# A helical minibinder against a Leptospira WD40 repeat protein

The binder covers a surface of loops and short stretches of strand on a WD40 repeat domain-containing protein from Leptospira, where aromatic side chains lie among charged and polar ones. The binder has 66 residues and meets this surface with two helices.

Target sequence: MISSVEIINRPQSGEYKERIYDNDSAWKSADWSWVKFTNDNYDEWCGHFRGASYGAAISTSRNEILVLTSDCLYLLDTNVGNIIEIMESPQFKSITVSPQGDFILADSYHIQRLGKKLATMESINSPVEMDSIVFKEWVNDNLLIYCEEFTNWTRKLELQLNSKTWEIKILKSV

Starting binder: SSADKIAQLRARLRRADAEMARLRARMEAIAGDEDGDEQYERLQRKLDEARFRKRFAEQLLARVLQ

Here is the predicted structure of the unmutated complex.
């Protein structure tokens, strides 16, 4: 079982056992990403993914891993890291996982909760129209989010998403 | 599976259409405003990106359906 994931810089040759996650995509960037997987027995190995890295997250409650690159969104099992599902050329720029194990994704405008499959995303209501969404840290059940107000891009916002109520509120604006 | 991929792509096309409609409406709302040129150009770039993503999703869907 895989117990943790970490985006890393390109490892030195032979530093890890490597697995290549190359998708036959019509859109192939020159970029690659490296994710270190740590198993329950502390064995470390490296996944090699096409595209610049945007995020990686593990959910023990779902027994699933998400890896987001510029080229693809990969849904993997935690058993051995086999591909369950791939989305080519995703819009998402950020991913995170809640303390409850829910996957949360953002593109420029919307924050979404992943359903059972990559085709099923539930948009989370926001009190403002958002642009340039960036996920920050979790403090308990609250995710800090930075964004701009859509069309009013000089207004920078700090938002809070609660992972139990799924409500977003404005903490402050500049 | 092919069914999952088709569902993903159709959902993406619907979202792209909604995004493009929203962007066009905001561009129309600020067209002719003296102070809106920079905002208009930013919206145009966003529209171009959305149009490109839609076209790419259409190509992927066509490949899956053949």
């Amino acid at each position: 079982m895989i117990s943790s994931v970490e985006i890393i810089n390109r490892p030195q040759s032979g530093e890890y056992k490597e697995r290549i996650y190359d998708n036959d995509s019509a859109w192939k960037s020159a970029d690659w990403s490296w994710v270190k997987f740590t198993n329950d027995n502390y064995d470390e190995w490296c996944g090699h993914f096409r595209g610049a890295s945007y995020g990686a997250a593990i959910s023990t409650s779902r027994n699933e891993i998400l890896v987001l690159t510029s080229d693809c969104l990969y849904l993997l099992d935690t058993n051995v890291g086999n591909i369950i599902e791939i989305m080519e050329s995703p819009q998402f720029k950020s991913i995170t996982v809640s303390p409850q194990g829910d996957f949360i994704l953002a593109d420029s405008y919307h924050i979404q909760r992943l359903g059972k499959k990559l085709a099923t995303m539930e948009s989370i209501n926001s009190p403002v129209e958002m642009d340039s969404i960036v996920f920050k840290e979790w403090v308990n059940d609250n995710l800090l989010i930075y964004c701009e107000e859509f069309t009013n891009w000089t207004r920078k916002l700090e938002l809070q998403l609660n992972s139990k109520t799924w409500e977003i509120k404005i903490l402050k604006s500049v | 599976s092919s069914a999952d991929k088709i569902a993903q792509l159709r959902a993406r096309l619907r979202r792209a259409d909604a995004e493009m409609a929203r962007l066009r409406a905001r561009m129309e709302a600020i067209a002719g405003d003296e102070d809106g040129d920079e905002q208009y150009e930013r919206l145009q770039r966003k529209l171009d990106e959305a149009r490109f993503r839609k076209r790419f999703a259409e190509q992927l869907l066509a490949r899956v359906l053949q």

All structures here are predicted, and every binding outcome is computed from the modelled interface rather than measured. Each variant is compared with the baseline, the best design up to that point, and its replacements carry forward only if it improves on that design.

## Around the target's Ala119, Gln91 and Phe150

The first variant has leucine in place of the binder's Ala7, a first-helix residue that grazes the target's Ala119. With this replacement, the binder is predicted to match the baseline. Leucine makes the same marginal contact, so its extra bulk seems to find little to rest against.

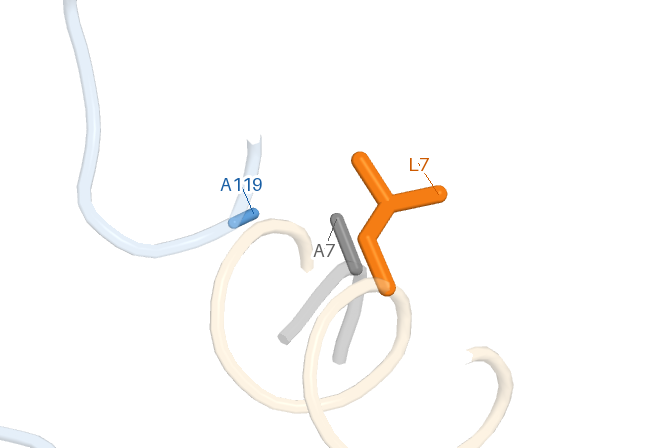
Leucine (orange) in place of the binder's Ala7 (gray), with the target's Ala119 in blue. Each close-up shows one of several predicted models, with close polar atoms joined by dashes; some don't hold up in repeat predictions, and the text doesn't count them.

Lysine in place of Arg53 changes a second-helix residue that only just reaches the target's Gln91. Here, predicted binding holds. Lysine lies against Gln91 and forms a hydrogen bond with it, but the added contact brings no clear advantage, and arginine stays.

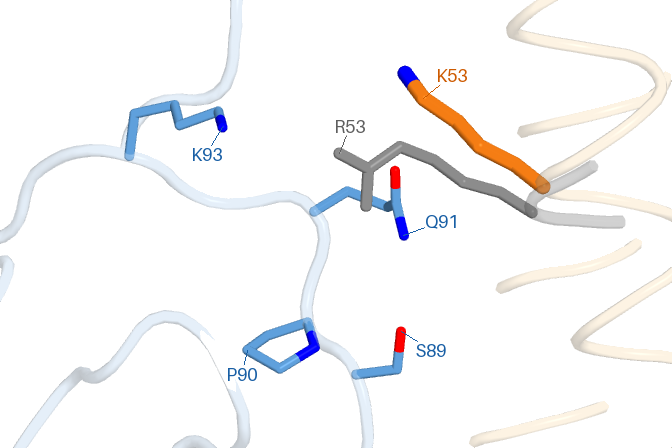
Lysine in place of the binder's Arg53, with the target's Ser89, Pro90, Gln91 and Lys93.

The binder's Leu23, on the first helix, rests against the target's Phe150. Phenylalanine in place of Leu23 renders the binder more potent in the prediction. The ring keeps that contact and also reaches the target's Tyr109, while the binder's Lys46 now meets Phe150 too. Fuller packing among aromatic rings probably outweighs the losses elsewhere, which include a salt bridge from the binder's Lys5 to the target's Glu88. This variant becomes the baseline.

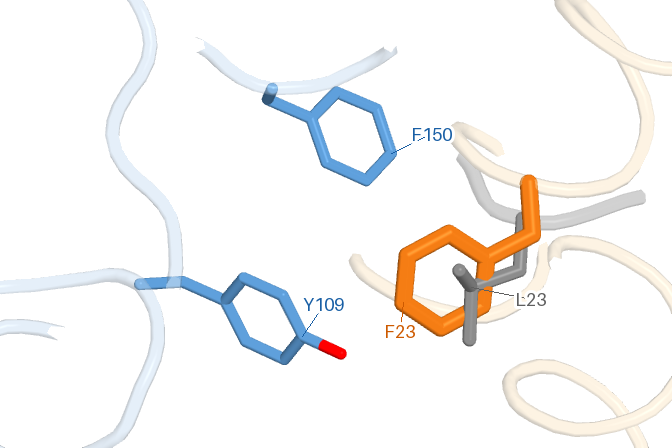
Phenylalanine in place of the binder's Leu23, with the target's Tyr109 and Phe150.

## Along the target's Glu85 to Glu88 strand and nearby loops

The binder's Arg12 donates a hydrogen bond to the backbone of the target's Glu88. With glutamine in place of Arg12, binding is expected to strengthen. Glutamine preserves the backbone bond, and the binder's Lys5 regains its salt bridge to Glu88. A neutral amide appears sufficient here, and removing a nearby positive charge may help the lysine pair with the acid. Gln12 joins Phe23 in the baseline.

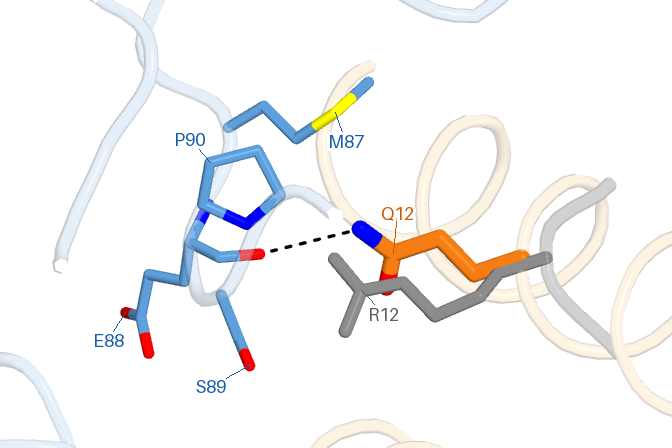
Glutamine in place of the binder's Arg12, with the target's Met87, Glu88, Ser89 and Pro90.

Isoleucine in place of Asp4 changes a binder residue that forms a salt bridge with the target's Lys117 while lying against the like-charged Glu85. As modelled, this variant plausibly binds far worse. Isoleucine only brushes Glu85, the bridge is gone, and the binder's Gln8 loses contact with the target's Ala119. The pairing with Lys117 seems to be worth much more than any relief from repulsion between the acids.

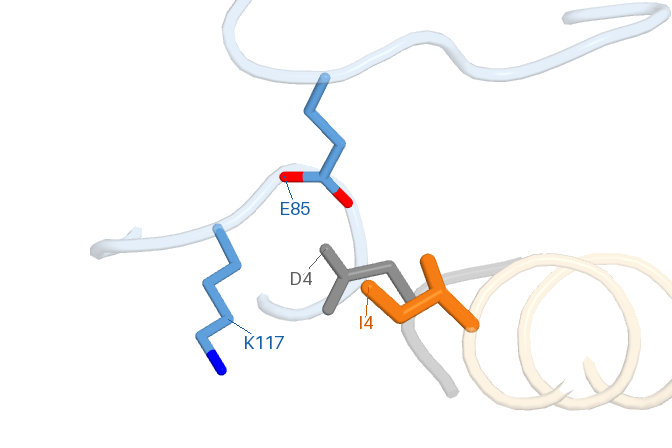
Isoleucine in place of the binder's Asp4, with the target's Glu85 and Lys117.

On the second helix, Leu60 skims the target's Ala26 and Glu88. With glutamine in place of Leu60, the binder's computed performance equals the baseline's. Only a faint contact with Ala26 remains, which suggests a peripheral position that accepts polar and nonpolar side chains alike.

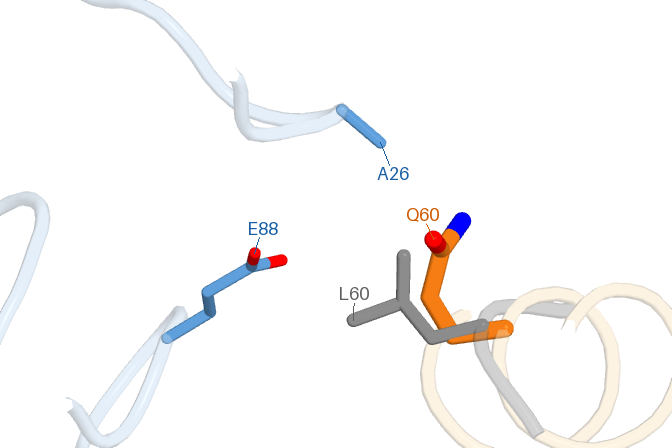
Glutamine in place of the binder's Leu60, with the target's Ala26 and Glu88.

The next variant combines tyrosine in place of Arg53 with alanine in place of Val64. Neither original residue has a lasting contact with the target in this baseline. Under the pair of replacements, predicted binding holds steady. Tyrosine settles against the target's Gln91, while alanine stays out of contact. Small packing gains and a loss elsewhere add up to no clear benefit, and neither replacement is kept.

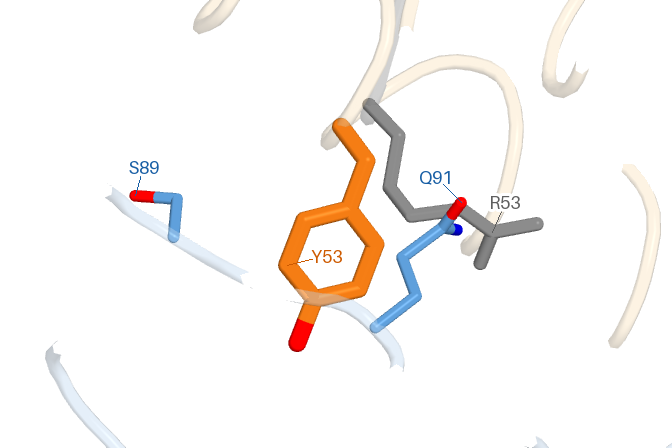
Tyrosine in place of the binder's Arg53, with the target's Ser89 and Gln91.

The binder's Lys5 forms a salt bridge with the target's Glu88. Histidine in place of Lys5 lowers the binder's predicted potency. Histidine hardly reaches Glu88. Being shorter and mostly uncharged at neutral pH, it is probably a poor substitute for lysine opposite a carboxylate.

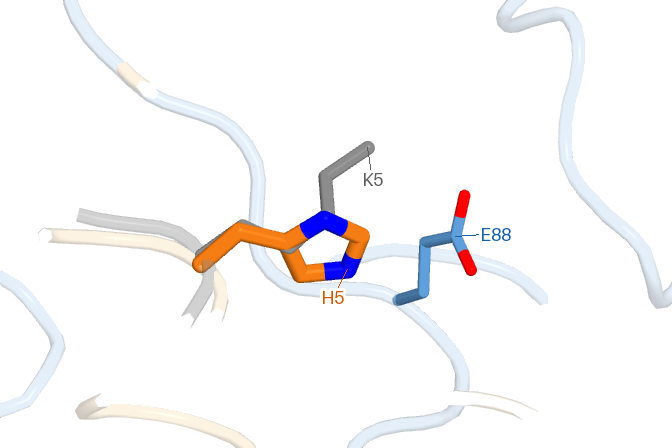
Histidine in place of the binder's Lys5, with the target's Glu88.

## Charged residues at both ends of the site

The binder's Arg26 forms a salt bridge with the target's Glu129, lies across Phe150 and Thr151, and hydrogen-bonds to that threonine. With lysine in place of Arg26, binding is expected to persist unchanged. Lysine retains the bridge and the packing but lacks the hydrogen bond, so that bond appears dispensable as long as a long, positive side chain remains.

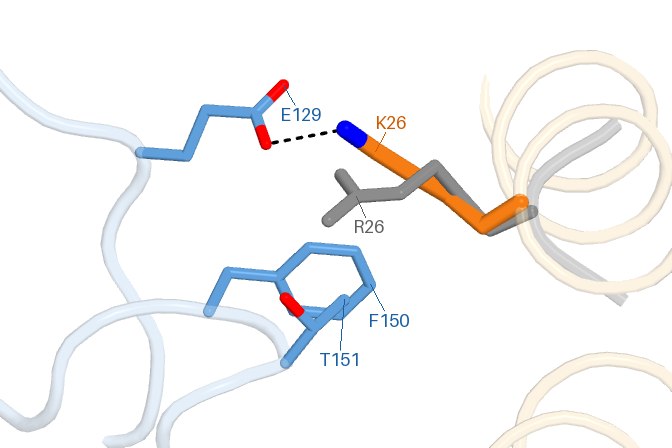
Lysine in place of the binder's Arg26, with the target's Glu129, Phe150 and Thr151.

Asparagine in place of Gln8 comes together with lysine in place of Arg63. The binder's Gln8 hydrogen-bonds to the target's Glu85 and the backbone of Ile86, and touches Met87 and Ala119. The binder's Arg63 forms a salt bridge with the target's Glu88. By the prediction, this variant plausibly binds worse.

Asparagine keeps the Glu85 bond and adds contact with the target's Leu118, but bonds to the backbone of Ala119 instead of Ile86. The new lysine merely grazes the target's Asp24 and Ala26, and Glu88 loses its bridges to binder positions 5 and 63. Either the shifted hydrogen bond or the lost charge pairs could be responsible, and the two replacements cannot be separated here.

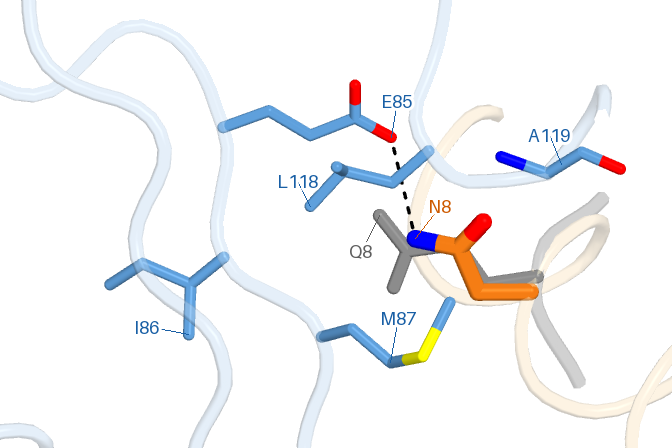
Asparagine in place of the binder's Gln8, with the target's Glu85, Ile86, Met87, Leu118 and Ala119.

Histidine in place of Asp4 returns to the binder residue that pairs with the target's Lys117 and adjoins Glu85. With this replacement, the binder is predicted to fall far short of the baseline. Histidine touches Glu85 and hydrogen-bonds to it, but makes no bridge to Lys117. Isoleucine shares that loss, which points to the negative charge as the important feature of position 4.

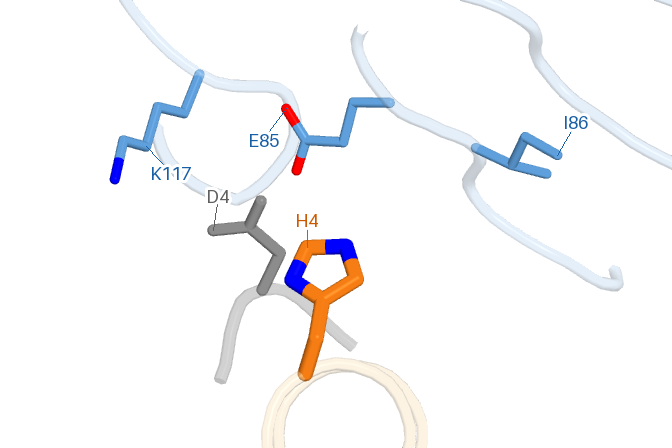
Histidine in place of the binder's Asp4, with the target's Glu85, Ile86 and Lys117.

On the second helix, Arg42 forms a salt bridge with the target's Glu148 and lies against Trp153. The computed consequence of phenylalanine in place of Arg42 is that binding worsens sharply. The ring still meets Trp153, but the bridge disappears, and the binder's Lys46 comes away from the target's Phe150 and Trp153. A new contact between the binder's Arg15 and the target's Phe92 does not compensate. Arginine probably suits this spot because it supplies charge and packing together.

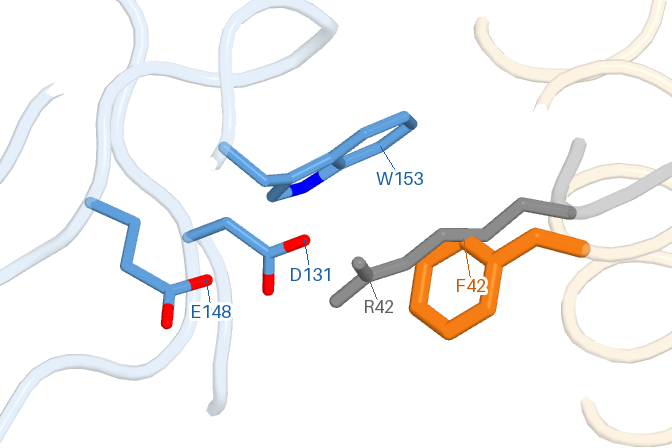
Phenylalanine in place of the binder's Arg42, with the target's Asp131, Glu148 and Trp153.

Another variant has phenylalanine in place of Gln12, which bonds to the backbone of the target's Glu88, and tyrosine in place of Arg42, the partner of the target's Glu148 and Trp153. Together they render the binder far less potent in the prediction. No reliable bound arrangement emerges, so the new contacts are unknown. Losing Arg42 is a plausible cause given the preceding variant, though position 12 may also contribute.

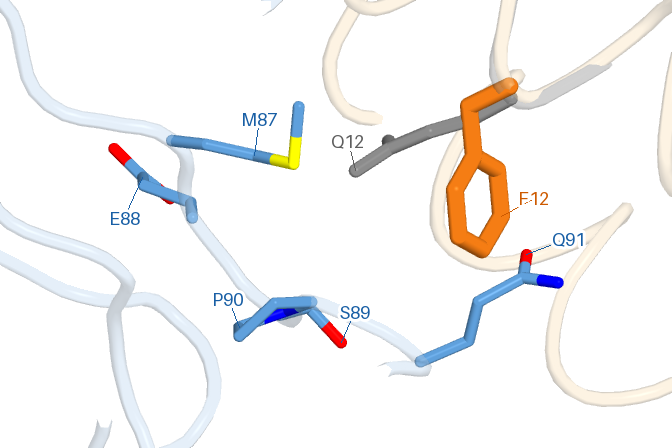
Phenylalanine in place of the binder's Gln12, with the variant overlaid on the earlier design's pose beside the target's Met87, Glu88, Ser89, Pro90 and Gln91.

## The loops bearing the target's Gln91, Tyr109 and Thr151

Aspartate in place of Glu19 is paired with phenylalanine in place of Ile30, both on the first helix. Glu19 hydrogen-bonds to the target's Gln91, touches Tyr109 and sits near the like-charged Asp107, while the binder's Ile30 has no regular partner. When both replacements are applied, binding is expected to strengthen.

Aspartate exchanges the old contacts for a hydrogen bond to the target's His110, and phenylalanine reaches the target's Thr151, although the binder's Gln39 loses its bond to that threonine's backbone. Reduced repulsion, the new bond and the added packing could each help, so neither replacement can take sole credit. Both enter the baseline.

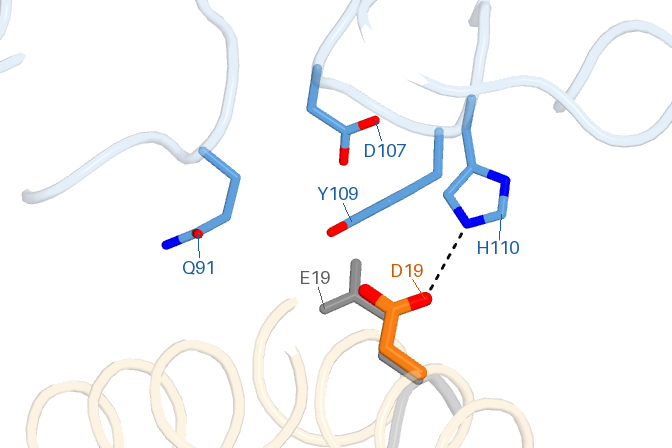
Aspartate in place of the binder's Glu19, with the target's Gln91, Asp107, Tyr109 and His110.

Valine in place of Arg26 accompanies methionine in place of Phe56. The arginine engages the target's Glu129, Phe150 and Thr151, and the phenylalanine rests on the target's Trp27 and Ser89. This variant plausibly binds worse, judging by the model. Valine retains only packing against Thr151, and methionine only against Trp27. Since lysine is tolerated at position 26, losing charge and reach there is a reasonable explanation, but the missing ring at position 56 may matter too.

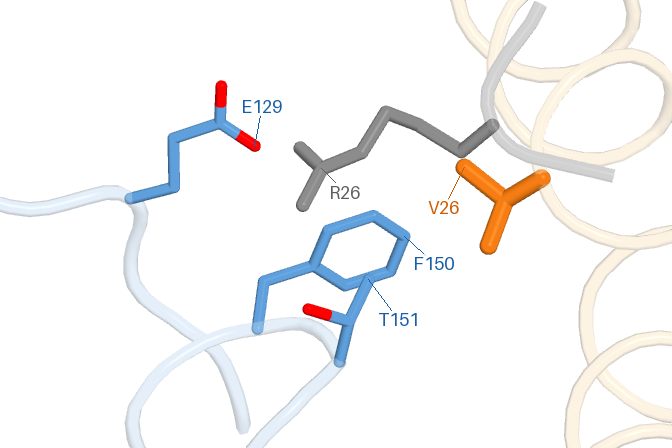
Valine in place of the binder's Arg26, with the target's Glu129, Phe150 and Thr151.

Tyrosine in place of Arg53 now appears alone, in a baseline where the arginine lies against the target's Gln91. With it, the binder is predicted to perform on a par with the baseline. Tyrosine touches the same glutamine. Taken with the earlier variants at position 53, this suggests little preference among the side chains tried.

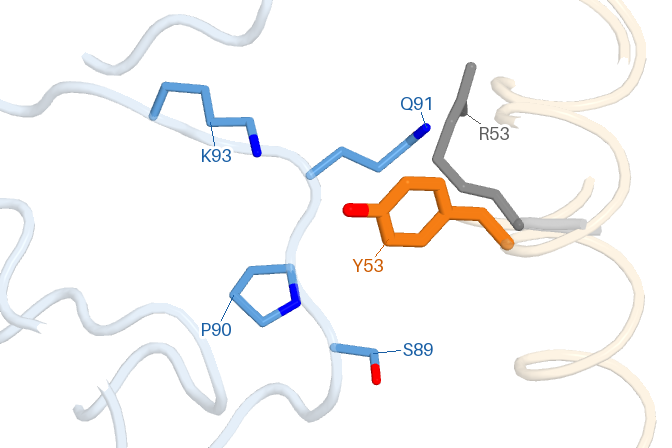
Tyrosine in place of the binder's Arg53, with the target's Ser89, Pro90, Gln91 and Lys93.

## The early turns of the binder's first helix

The binder's Gln8 still bonds to the target's Glu85 and the Ile86 backbone, and touches Met87 and Ala119. For lysine in place of Gln8, the computed result is that binding worsens. Lysine forms a salt bridge with Glu85, keeps the backbone bond and adds contact with the target's Leu118, so its own contacts do not explain the decline. Elsewhere, the binder's Asp4 stops packing against Glu85 and its Asp19 lies near the target's Asp107, but both shifts also occur in the preceding variant without a penalty.

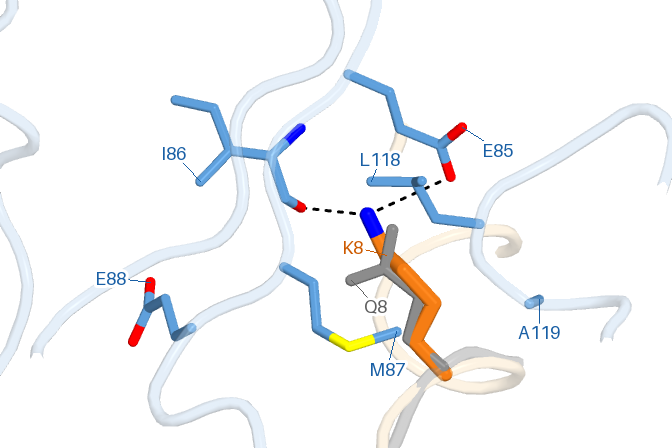
Lysine in place of the binder's Gln8, with the target's Glu85, Ile86, Met87, Glu88, Leu118 and Ala119.

Leucine in place of Gln8 changes the same partner of the target's Glu85 and Ile86. It leaves the binder less potent, as modelled. Leucine nestles against the target's Met87, Leu118 and Ala119 but cannot make either hydrogen bond, and the binder's Lys5 loses its bridge to the target's Glu88. Nonpolar packing alone apparently cannot replace glutamine's fit to this strand.

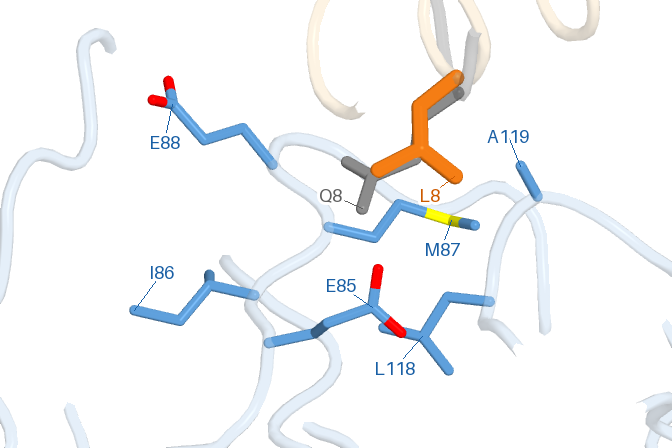
Leucine in place of the binder's Gln8, with the target's Glu85, Ile86, Met87, Glu88, Leu118 and Ala119.

The binder's Arg10 makes no consistent contact with the target. With glutamine in place of Arg10, binding is expected to stay as it is. Glutamine finds no partner either, as would be likely for a position outside the interface, and the replacement is not kept.

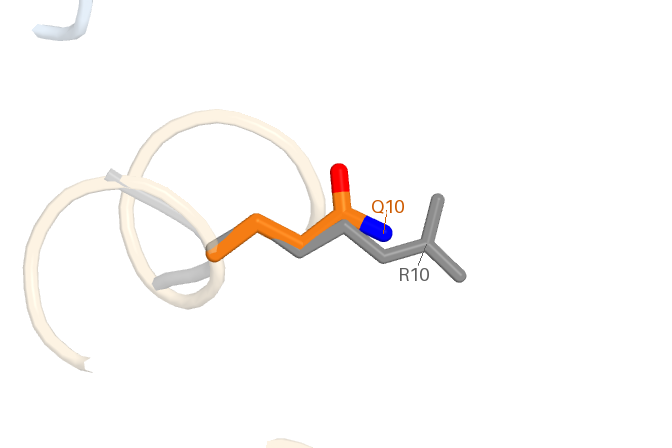
Glutamine in place of the binder's Arg10, with no target residue near enough to be drawn.

## The whole interface

The best design overall has glutamine in place of Arg12, aspartate in place of Glu19, phenylalanine in place of Leu23 and phenylalanine in place of Ile30. It is predicted to bind far better than the starting binder, and its interface is modelled with confidence.

Final binder: SSADKIAQLRAQLRRADADMARFRARMEAFAGDEDGDEQYERLQRKLDEARFRKRFAEQLLARVLQ

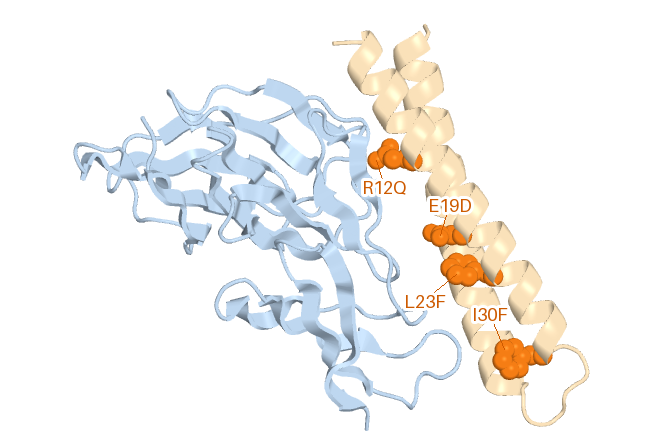
The final complex, with the target in pale blue, the binder in pale orange and the side chains that differ from the start as orange spheres.

At the target's aromatic patch of Tyr109, Phe150 and Trp153, the predictions favor close packing surrounded by long, positive side chains. Phenylalanine is preferred to leucine at binder position 23, and arginine at 42 both covers Trp153 and pairs with the target's Glu148. Arginine or lysine serves at 26, opposite the target's Glu129. The binder's Asp19 and Phe30 are favored as a pair. Its Arg22, Leu43 and Lys46 also contact this patch, although no variant tests them.

Along the target's Glu85 to Glu88 strand, the predictions favor specific polar partners: aspartate at binder position 4 for the target's Lys117, lysine at 5 for Glu88, and glutamines at 8 and 12 for the strand's backbone. Binder positions 7, 10, 53, 60 and 64 tolerate the replacements tried but gain nothing clear from them.

The predictions weigh most heavily against giving up the salt bridges at positions 4 and 42, even for a side chain that still touches the target. They also disfavor histidine at 5, lysine or leucine at 8, asparagine at 8 combined with lysine at 63, and valine at 26 combined with methionine at 56.